Researcher: The target is a RelE/ParE family toxin from a Verrucomicrobiota type II toxin-antitoxin system: MDVRIEDSAERDLLNGFWFYEDQDPGMGEYFLTKIREEIQELAGCGGVHRKRHGFHFCPARRFPHGFYYQITSETVKVYAVLDCRRSPRWIRRQLNSR

The starting binder is a 123-residue nanobody: QVQLQESGGGLVQAGGSLRLSCTTSGFSLALSIISWFRQAPGEEREFVGAIRVPGGRTDYADSVKGRFTISRDNAKNTFYLQMNSLKTEDTAVYYCAAKNLFTSPSPDEYDYWGQGTQVTVSS

The predicted pose of the binder on its target:
Amino acid sequence: MDVRIEDSAERDLLNGFWFYEDQDPGMGEYFLTKIREEIQELAGCGGVHRKRHGFHFCPARRFPHGFYYQITSETVKVYAVLDCRRSPRWIRRQLNSR
Amino acid sequence: QVQLQESGGGLVQAGGSLRLSCTTSGFSLALSIISWFRQAPGEEREFVGAIRVPGGRTDYADSVKGRFTISRDNAKNTFYLQMNSLKTEDTAVYYCAAKNLFTSPSPDEYDYWGQGTQVTVSS
């Protein structure tokens, strides 16, 4: 399956980049590299994850984030990459606009 | 709509300098790579250099390393190619191009291209 990153997930990735880069130079790039690797793995196993808030949910391995995605026409569409330590209410609010 | 527009080309003497601009509009740059390519008459288009928008990391072709520098205007969606110590073999049409980190399947596949700007280096 193809994997696409929706605009809303791109904003999440940029926010994550700066969050980690502000803590340690180079960590933002490391965050993006690892997240990209894990998102690309969804091409092989997308749709096997249970849903949360109307999206398939896959926890990231290297960071406290989760991938929220849907499958449409053999395409994995990633709508959010959110810090799972945020409140469930905040996460639901983010996903409702997506 | 997505647009990339190069400017700053012209005629310059060998050993001189020139700065090209690439102004972008109509798309998110958040996870973009912006690259410069060049093409001389009758030749294949060749990679010159690239900047990863997040983090600002740059990469250059060996033929221009140390002479060319890519930078970005933080206040605007404009990217620069600073070309120093120009040689006659640098004569070409220069293009800027853009791709998204997660949507482009190949290193040399770019989603958006500018119209090009001519650089001519005289001996």

Numbering runs sequentially along each chain, without an antibody scheme. Where do they meet?

Modeller: Every structure and binding outcome here is computed rather than measured. The site spans target helices and a neighbouring strand. The binder's CDR1 rests against target Glu10, Leu13, Leu14 and Leu32. CDR2 meets target Phe17, Glu29 and Leu32, while CDR3 reaches target Ile5, Glu10, Leu13 and Arg36.

Researcher: In CDR1, Leu31 sits against target Glu10, Leu13 and Leu32. Should I expect Leu31Trp to leave binding intact, or change it?

Modeller: Change it for the worse, by prediction, so the start remains the current lead. No reliable bound arrangement emerges. The indole may be too bulky for the space leucine fills.

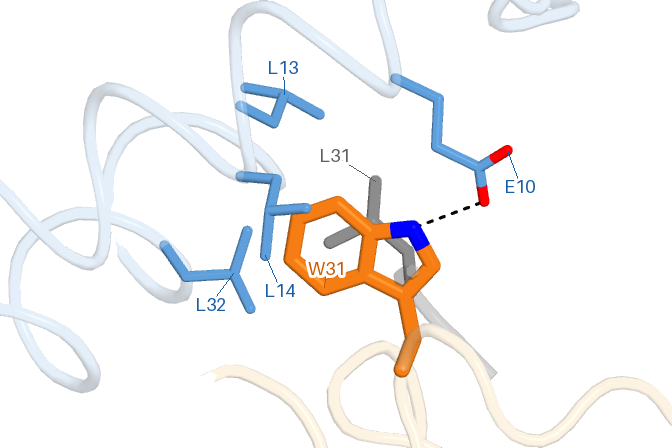
Leu31Trp, with the old side chain gray, the new one orange, and target Glu10, Leu13, Leu14 and Leu32 blue. The close-ups each come from a single predicted structure, whose polar contacts are dashed; some don't hold up in repeat predictions, and the text doesn't count them.

Researcher: Does Leu31Lys, replacing that same leucine, improve binding?

Modeller: No, it is a predicted regression, again without a dependable placement. A charge is probably costly beside the target's leucines.

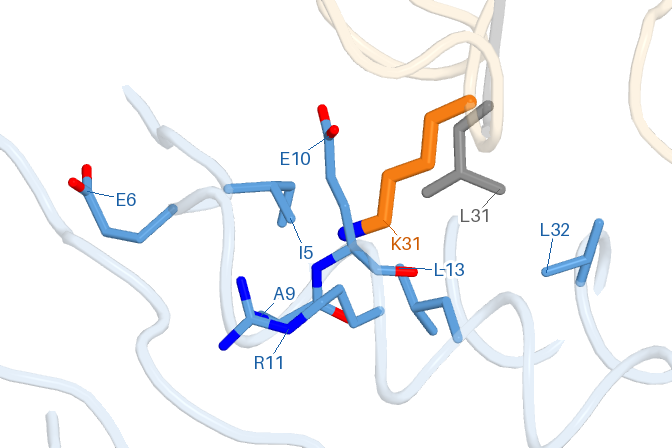
Leu31Lys overlaid on the earlier pose, near target Glu10, Leu13 and Leu32.

Researcher: In CDR3, Phe102 contacts target Ile5, Leu13 and Arg36. How does Phe102Leu compare with the current lead?

Modeller: It matches it closely in predicted affinity and is not kept. Leucine reaches the same residues, though binder Asn100 loses its hydrogen bond to target Glu10. An aromatic ring seems unnecessary here.

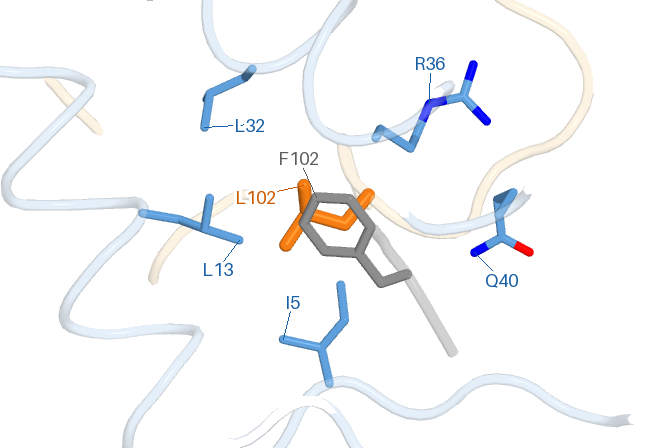
Phe102Leu among target Ile5, Leu13, Leu32, Arg36 and Gln40.

Researcher: Ala30 in CDR1 touches target Leu14, and Gly55 in CDR2 grazes target Phe17. Changing both along with Phe102, does Ala30Ile + Gly55Met + Phe102Asp make the binder stickier?

Modeller: No, less sticky in the prediction, and its position is uncertain. Aspartate facing target Ile5 and Leu13 is a plausible cause, but the three effects cannot be separated.

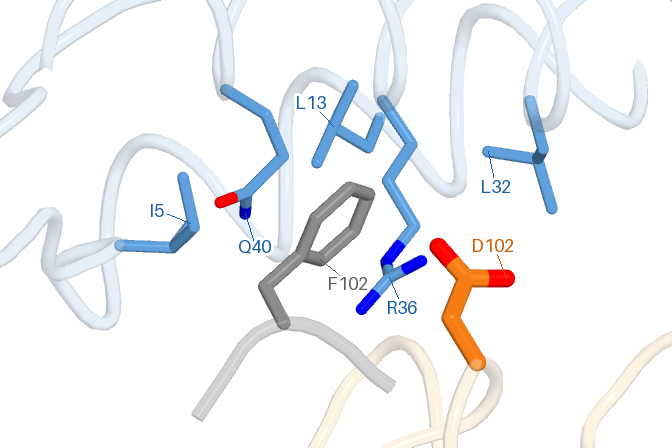
Phe102Asp from this variant, overlaid on the earlier pose near target Ile5, Leu13 and Arg36.

Researcher: In CDR2, Arg52 just reaches target Glu29, and Pro54 lies against target Phe17 and Leu32. Would I regret ordering Arg52Tyr + Pro54Phe + Phe102Asp?

Modeller: Probably; predicted binding gets worse, with no trustworthy complex. The aspartate is again a suspect, though either new ring could contribute.

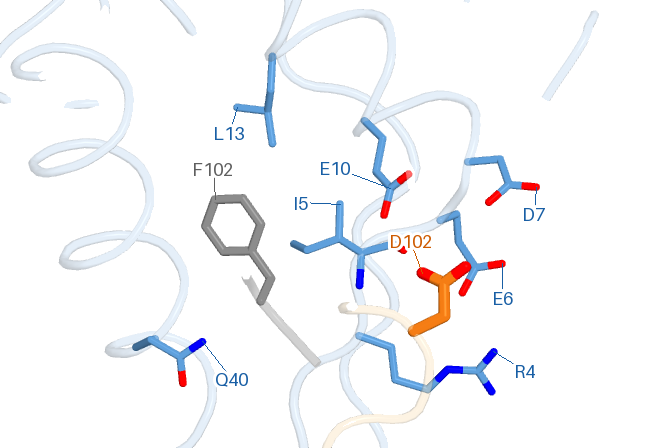
Phe102Asp from this variant, overlaid on the earlier pose near target Ile5, Glu10 and Leu13.

Researcher: In CDR3, Leu101 has a backbone hydrogen bond with target Arg36. Should Leu101Glu leave binding intact, or change it?

Modeller: Leave it intact, as modelled, and the current lead stands. Glutamate lies against Arg36 in place of that bond, and binder Phe102 gains target Leu32. These changes may roughly cancel.

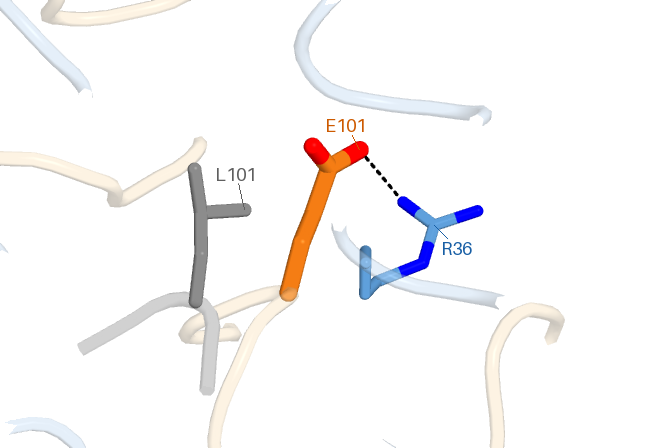
Leu101Glu beside target Arg36.

Researcher: Ser104, also in CDR3, has no consistent target contact. Is Ser104Trp an improvement?

Modeller: Yes, a large predicted improvement, and it becomes the current lead. Tryptophan covers target Val3, Ile5, Arg36, Ile39 and Gln40, probably burying nonpolar surface between strand and helix. Binder Phe102 gains target Leu32, and binder Thr103 gains a backbone hydrogen bond with Arg36, while binder Asn100 loses its bond to Glu10.

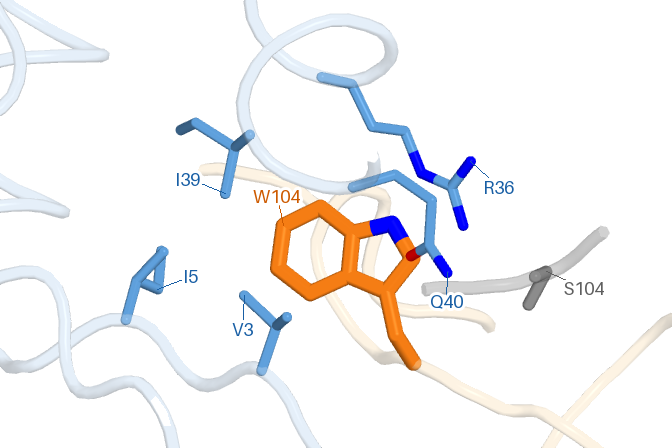
Ser104Trp, with the old binder overlaid on the new pose, beside target Val3, Ile5, Arg36, Ile39 and Gln40.

Researcher: Alongside that tryptophan, binder Phe102 now touches target Ile5, Leu13, Leu32, Ile35 and Arg36, while Ser106 in CDR3 has no lasting contact. How does Phe102Val + Trp104Gly + Ser106Gly compare?

Modeller: It outperforms the current lead in predicted affinity, and all three mutations carry forward. Val102 retains target Ile5, Leu13 and Arg36 and adds backbone hydrogen bonds with Arg36 and Gln40. Gly104 also has a backbone bond with Arg36, which Gly106 only brushes. Binder Leu101 and Thr103 lose their bonds to Arg36, and Thr103 settles against Ile5. Smaller residues may let the loop's backbone fit the helix better, but no single mutation can take the credit.

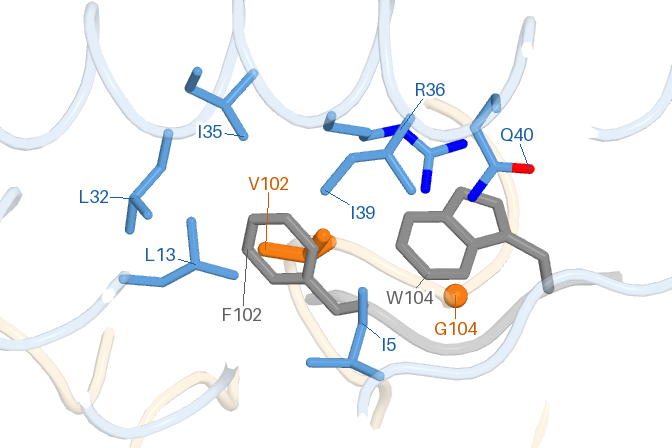
Phe102Val + Trp104Gly near target Ile5, Leu13, Arg36 and Gln40.

Researcher: In CDR2, Arg57 forms a salt bridge with target Glu29. Does Arg57Asp make the binder stickier?

Modeller: No, it is predicted to be far less sticky. Aspartate puts a negative charge near Glu29, probably turning attraction into repulsion. Binder Arg52 picks up a salt bridge with Glu29, apparently too little to compensate.

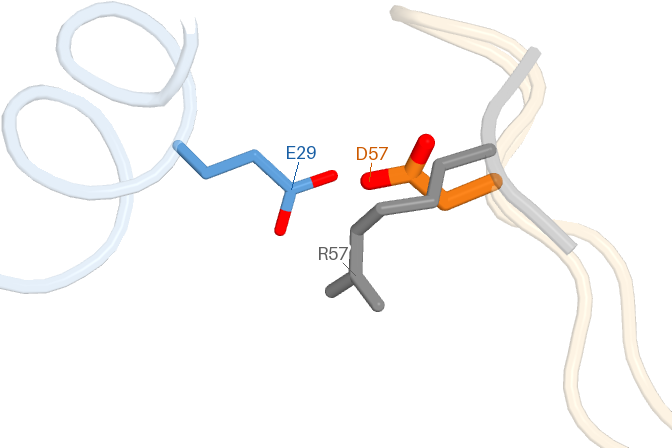
Arg57Asp beside target Glu29.

Researcher: Binder Leu101 now only skims target Arg36. Would I regret ordering Leu101Trp?

Modeller: No, it improves predicted binding and becomes the current lead. Tryptophan lies against target Glu29 and Leu32, and the backbone bond with Arg36 returns. Binder Pro54 gains target Leu14, Trp18 and Leu32, although binder Leu31 loses Leu14. The broad ring seems both to add packing and to help seat CDR2.

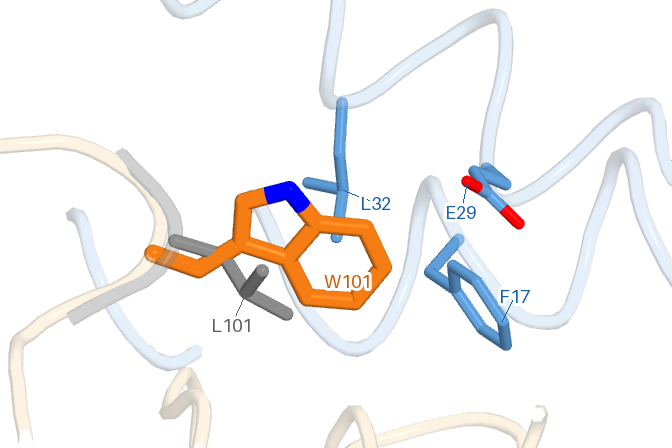
Leu101Trp with target Phe17, Glu29 and Leu32.

Researcher: Binder Gly104 has its backbone bond with target Arg36. Should I expect Gly104Phe to change binding?

Modeller: Yes, much for the worse in the prediction. Phenylalanine contacts target Arg36 and Gln40, but that bond disappears, and binder Val102 loses both backbone bonds and its contact with target Leu13. A large ring suits the earlier loop containing Phe102, yet seems to dislodge this one.

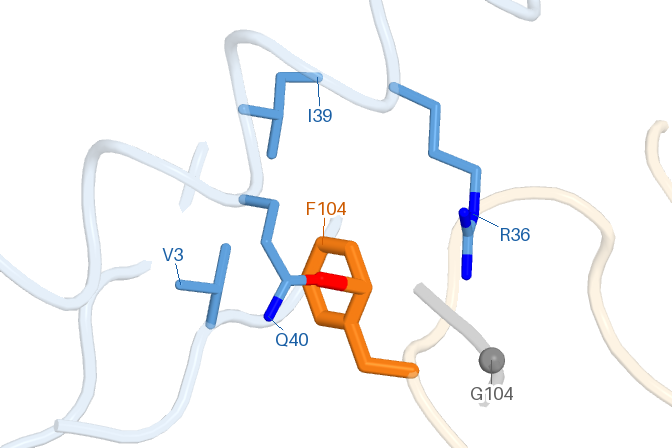
Gly104Phe with target Val3, Arg36, Ile39 and Gln40.

Researcher: Binder Trp101 touches target Glu29 and Leu32 and bonds with Arg36. Is Trp101Tyr an improvement?

Modeller: No, a large predicted regression. Tyrosine keeps Leu32 and the backbone bond but loses Glu29. Binder Pro54 gives up target Leu14 and Trp18, while binder Leu31 regains Leu14. The smaller ring probably cannot support the same seating of CDR2.

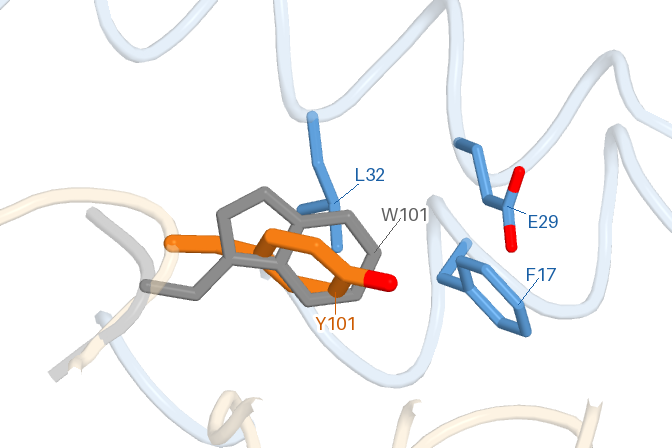
Trp101Tyr with target Phe17, Glu29 and Leu32.

Researcher: Binder Leu31 still contacts target Glu10, Leu13 and Leu32. How does Leu31Trp compare when made in the current lead?

Modeller: It falls far short in predicted affinity, with no convincing bound structure. The altered CDR3 apparently makes no extra room here.

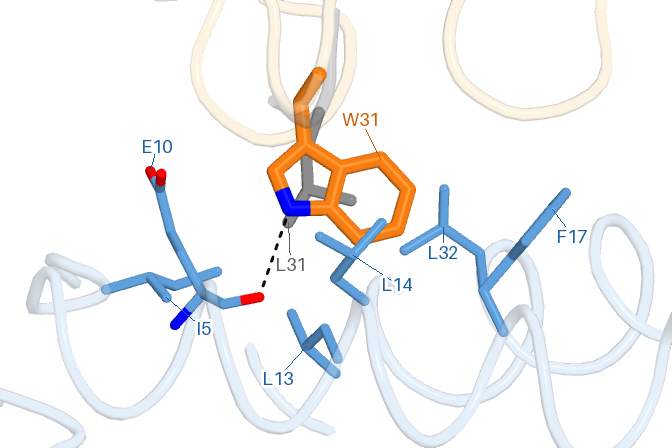
Leu31Trp among target Glu10, Leu13, Phe17 and Leu32.

Researcher: Does Leu31Arg, in that same spot, make it stickier?

Modeller: No, far less sticky as modelled, and it cannot be placed reliably. Together with lysine and tryptophan, this suggests a snug nonpolar site that tolerates neither charge nor extra bulk.

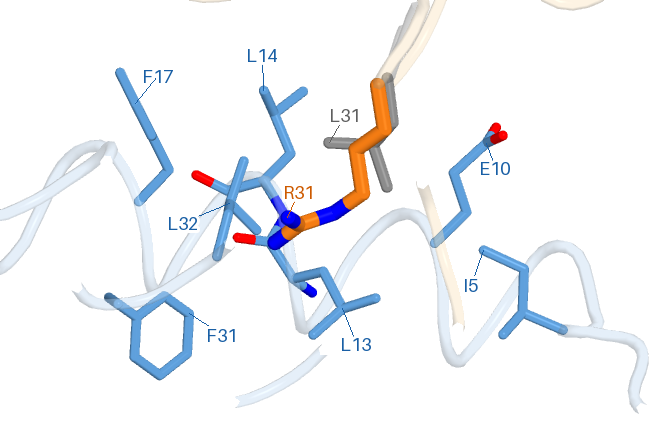
Leu31Arg overlaid on the earlier pose, near target Glu10, Leu13, Phe17 and Leu32.

Researcher: Binder Gly55 lightly touches target Phe17 and Trp18. Would I regret ordering Gly55Leu?

Modeller: Probably; predicted binding gets much worse. Leucine contacts target Phe17, Trp18 and Glu21, and binder Leu31 regains target Leu14, but binder Pro54 loses target Leu32. A side chain here may shift the loop or strain a backbone shape that glycine adopts easily.

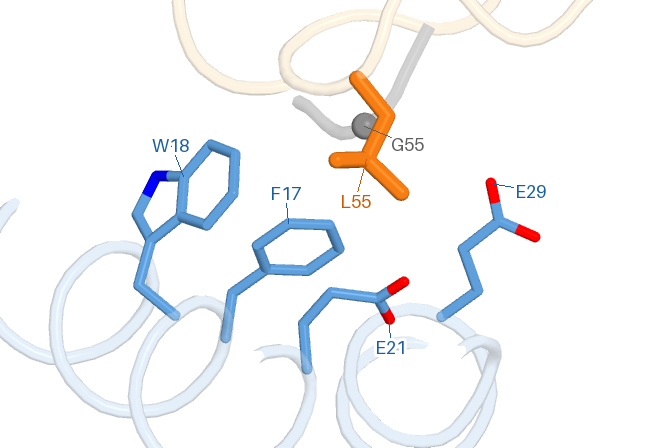
Gly55Leu with target Phe17, Trp18, Glu21 and Glu29.

Researcher: Returning to binder Gly104 and its bond with target Arg36, should Gly104Thr leave binding intact, or change it?

Modeller: Change it, with a large predicted loss. Threonine keeps that bond, but binder Val102 loses its own backbone bond with Arg36. As with phenylalanine, added bulk seems to disturb this version of the loop.

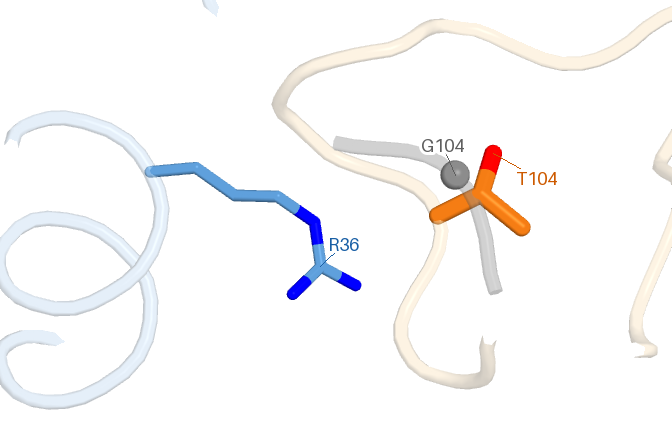
Gly104Thr beside target Arg36.

Researcher: In CDR3, Asn100 makes only glancing contact with target Ile5, Glu10 and Arg36. Does Asn100Gly improve binding?

Modeller: No, it is a computed regression. Glycine just brushes Arg36, and such faint contacts do not explain the loss.

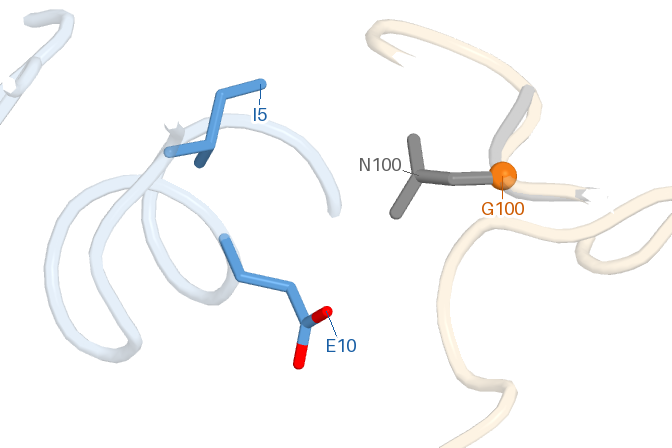
Asn100Gly near target Ile5 and Glu10.

Researcher: Binder Pro54 nestles among target Leu14, Phe17, Trp18 and Leu32. How does Pro54Phe compare with the current lead?

Modeller: Its predicted affinity falls far short. Phenylalanine keeps only Phe17 and Leu32, and binder Trp101 loses target Glu29. Proline's compact, rigid ring probably fits this patch better.

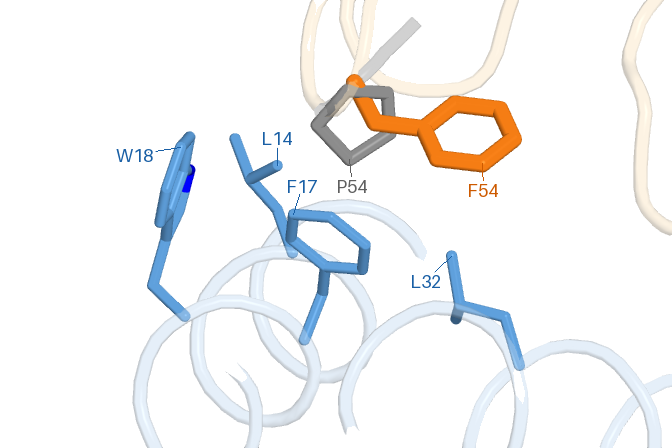
Pro54Phe with target Leu14, Phe17, Trp18 and Leu32.

Researcher: Binder Gly55 remains at the edge of target Phe17 and Trp18. Does Gly55Lys make the binder stickier?

Modeller: No, less sticky by prediction. Lysine contacts both rings and forms a salt bridge with target Glu21. As with leucine, binder Leu31 regains target Leu14 while binder Pro54 loses target Leu32. The added contacts seem not to repay the disturbance to CDR2.

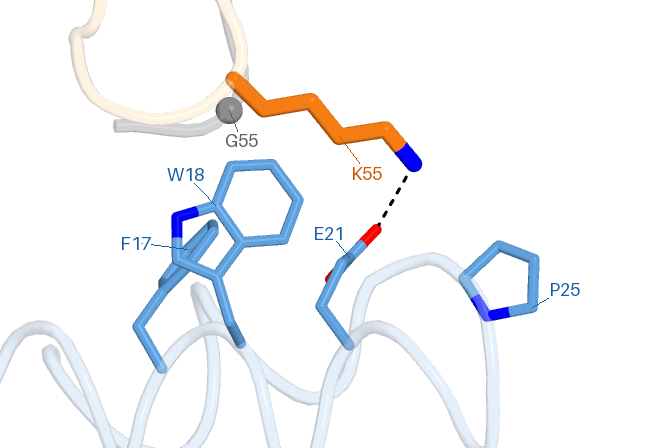
Gly55Lys with target Phe17, Trp18, Glu21 and Pro25.

Researcher: Which design comes out best overall?

Modeller: The one carrying Leu101Trp + Phe102Val + Ser104Gly + Ser106Gly, which is predicted to bind far better than the start and has a confidently modelled interface: QVQLQESGGGLVQAGGSLRLSCTTSGFSLALSIISWFRQAPGEEREFVGAIRVPGGRTDYADSVKGRFTISRDNAKNTFYLQMNSLKTEDTAVYYCAAKNWVTGPGPDEYDYWGQGTQVTVSS

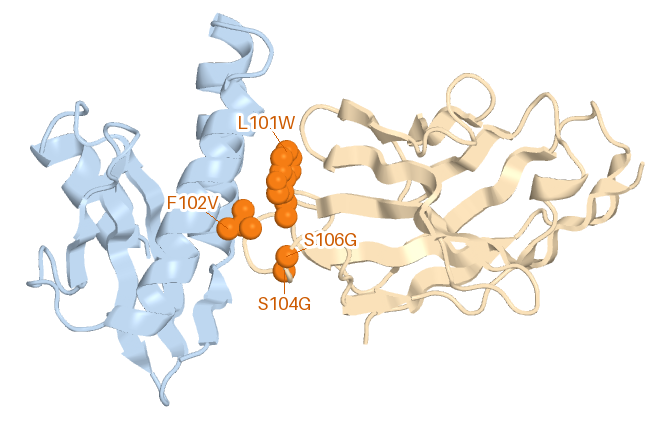
The whole final complex, with the target pale blue, the binder pale orange, and side chains that differ from the start as orange spheres.

Researcher: What does this target want from a binder?

Modeller: The predictions favor closely fitted nonpolar side chains on the helical face: binder Leu31 against target Leu13 and Leu32, Pro54 against target Leu14, Phe17, Trp18 and Leu32, and the broad Trp101 across target Glu29 and Leu32. They also favor positive charge opposite target Glu29, supplied by binder Arg57 and Arg52. Binder Ser28 adds a hydrogen bond to target Glu10, though no variant tests it.

In CDR3, they favor a hydrophobic residue at 102 facing target Ile5 and Leu13, in a loop making backbone hydrogen bonds with target Arg36 and Gln40. The best version pairs Val102 with Gly104, retains Asn100, and rests Thr103 on target Arg4 and Ile5.

On the binder, they argue against charge or extra bulk at 31, phenylalanine at 54, an acid at 57, tyrosine in place of Trp101, and replacing glycine at 55 or, in the Val102 loop, at 104. A new contact can come at the expense of its neighbours, so each mutation needs judging in the loop that carries it.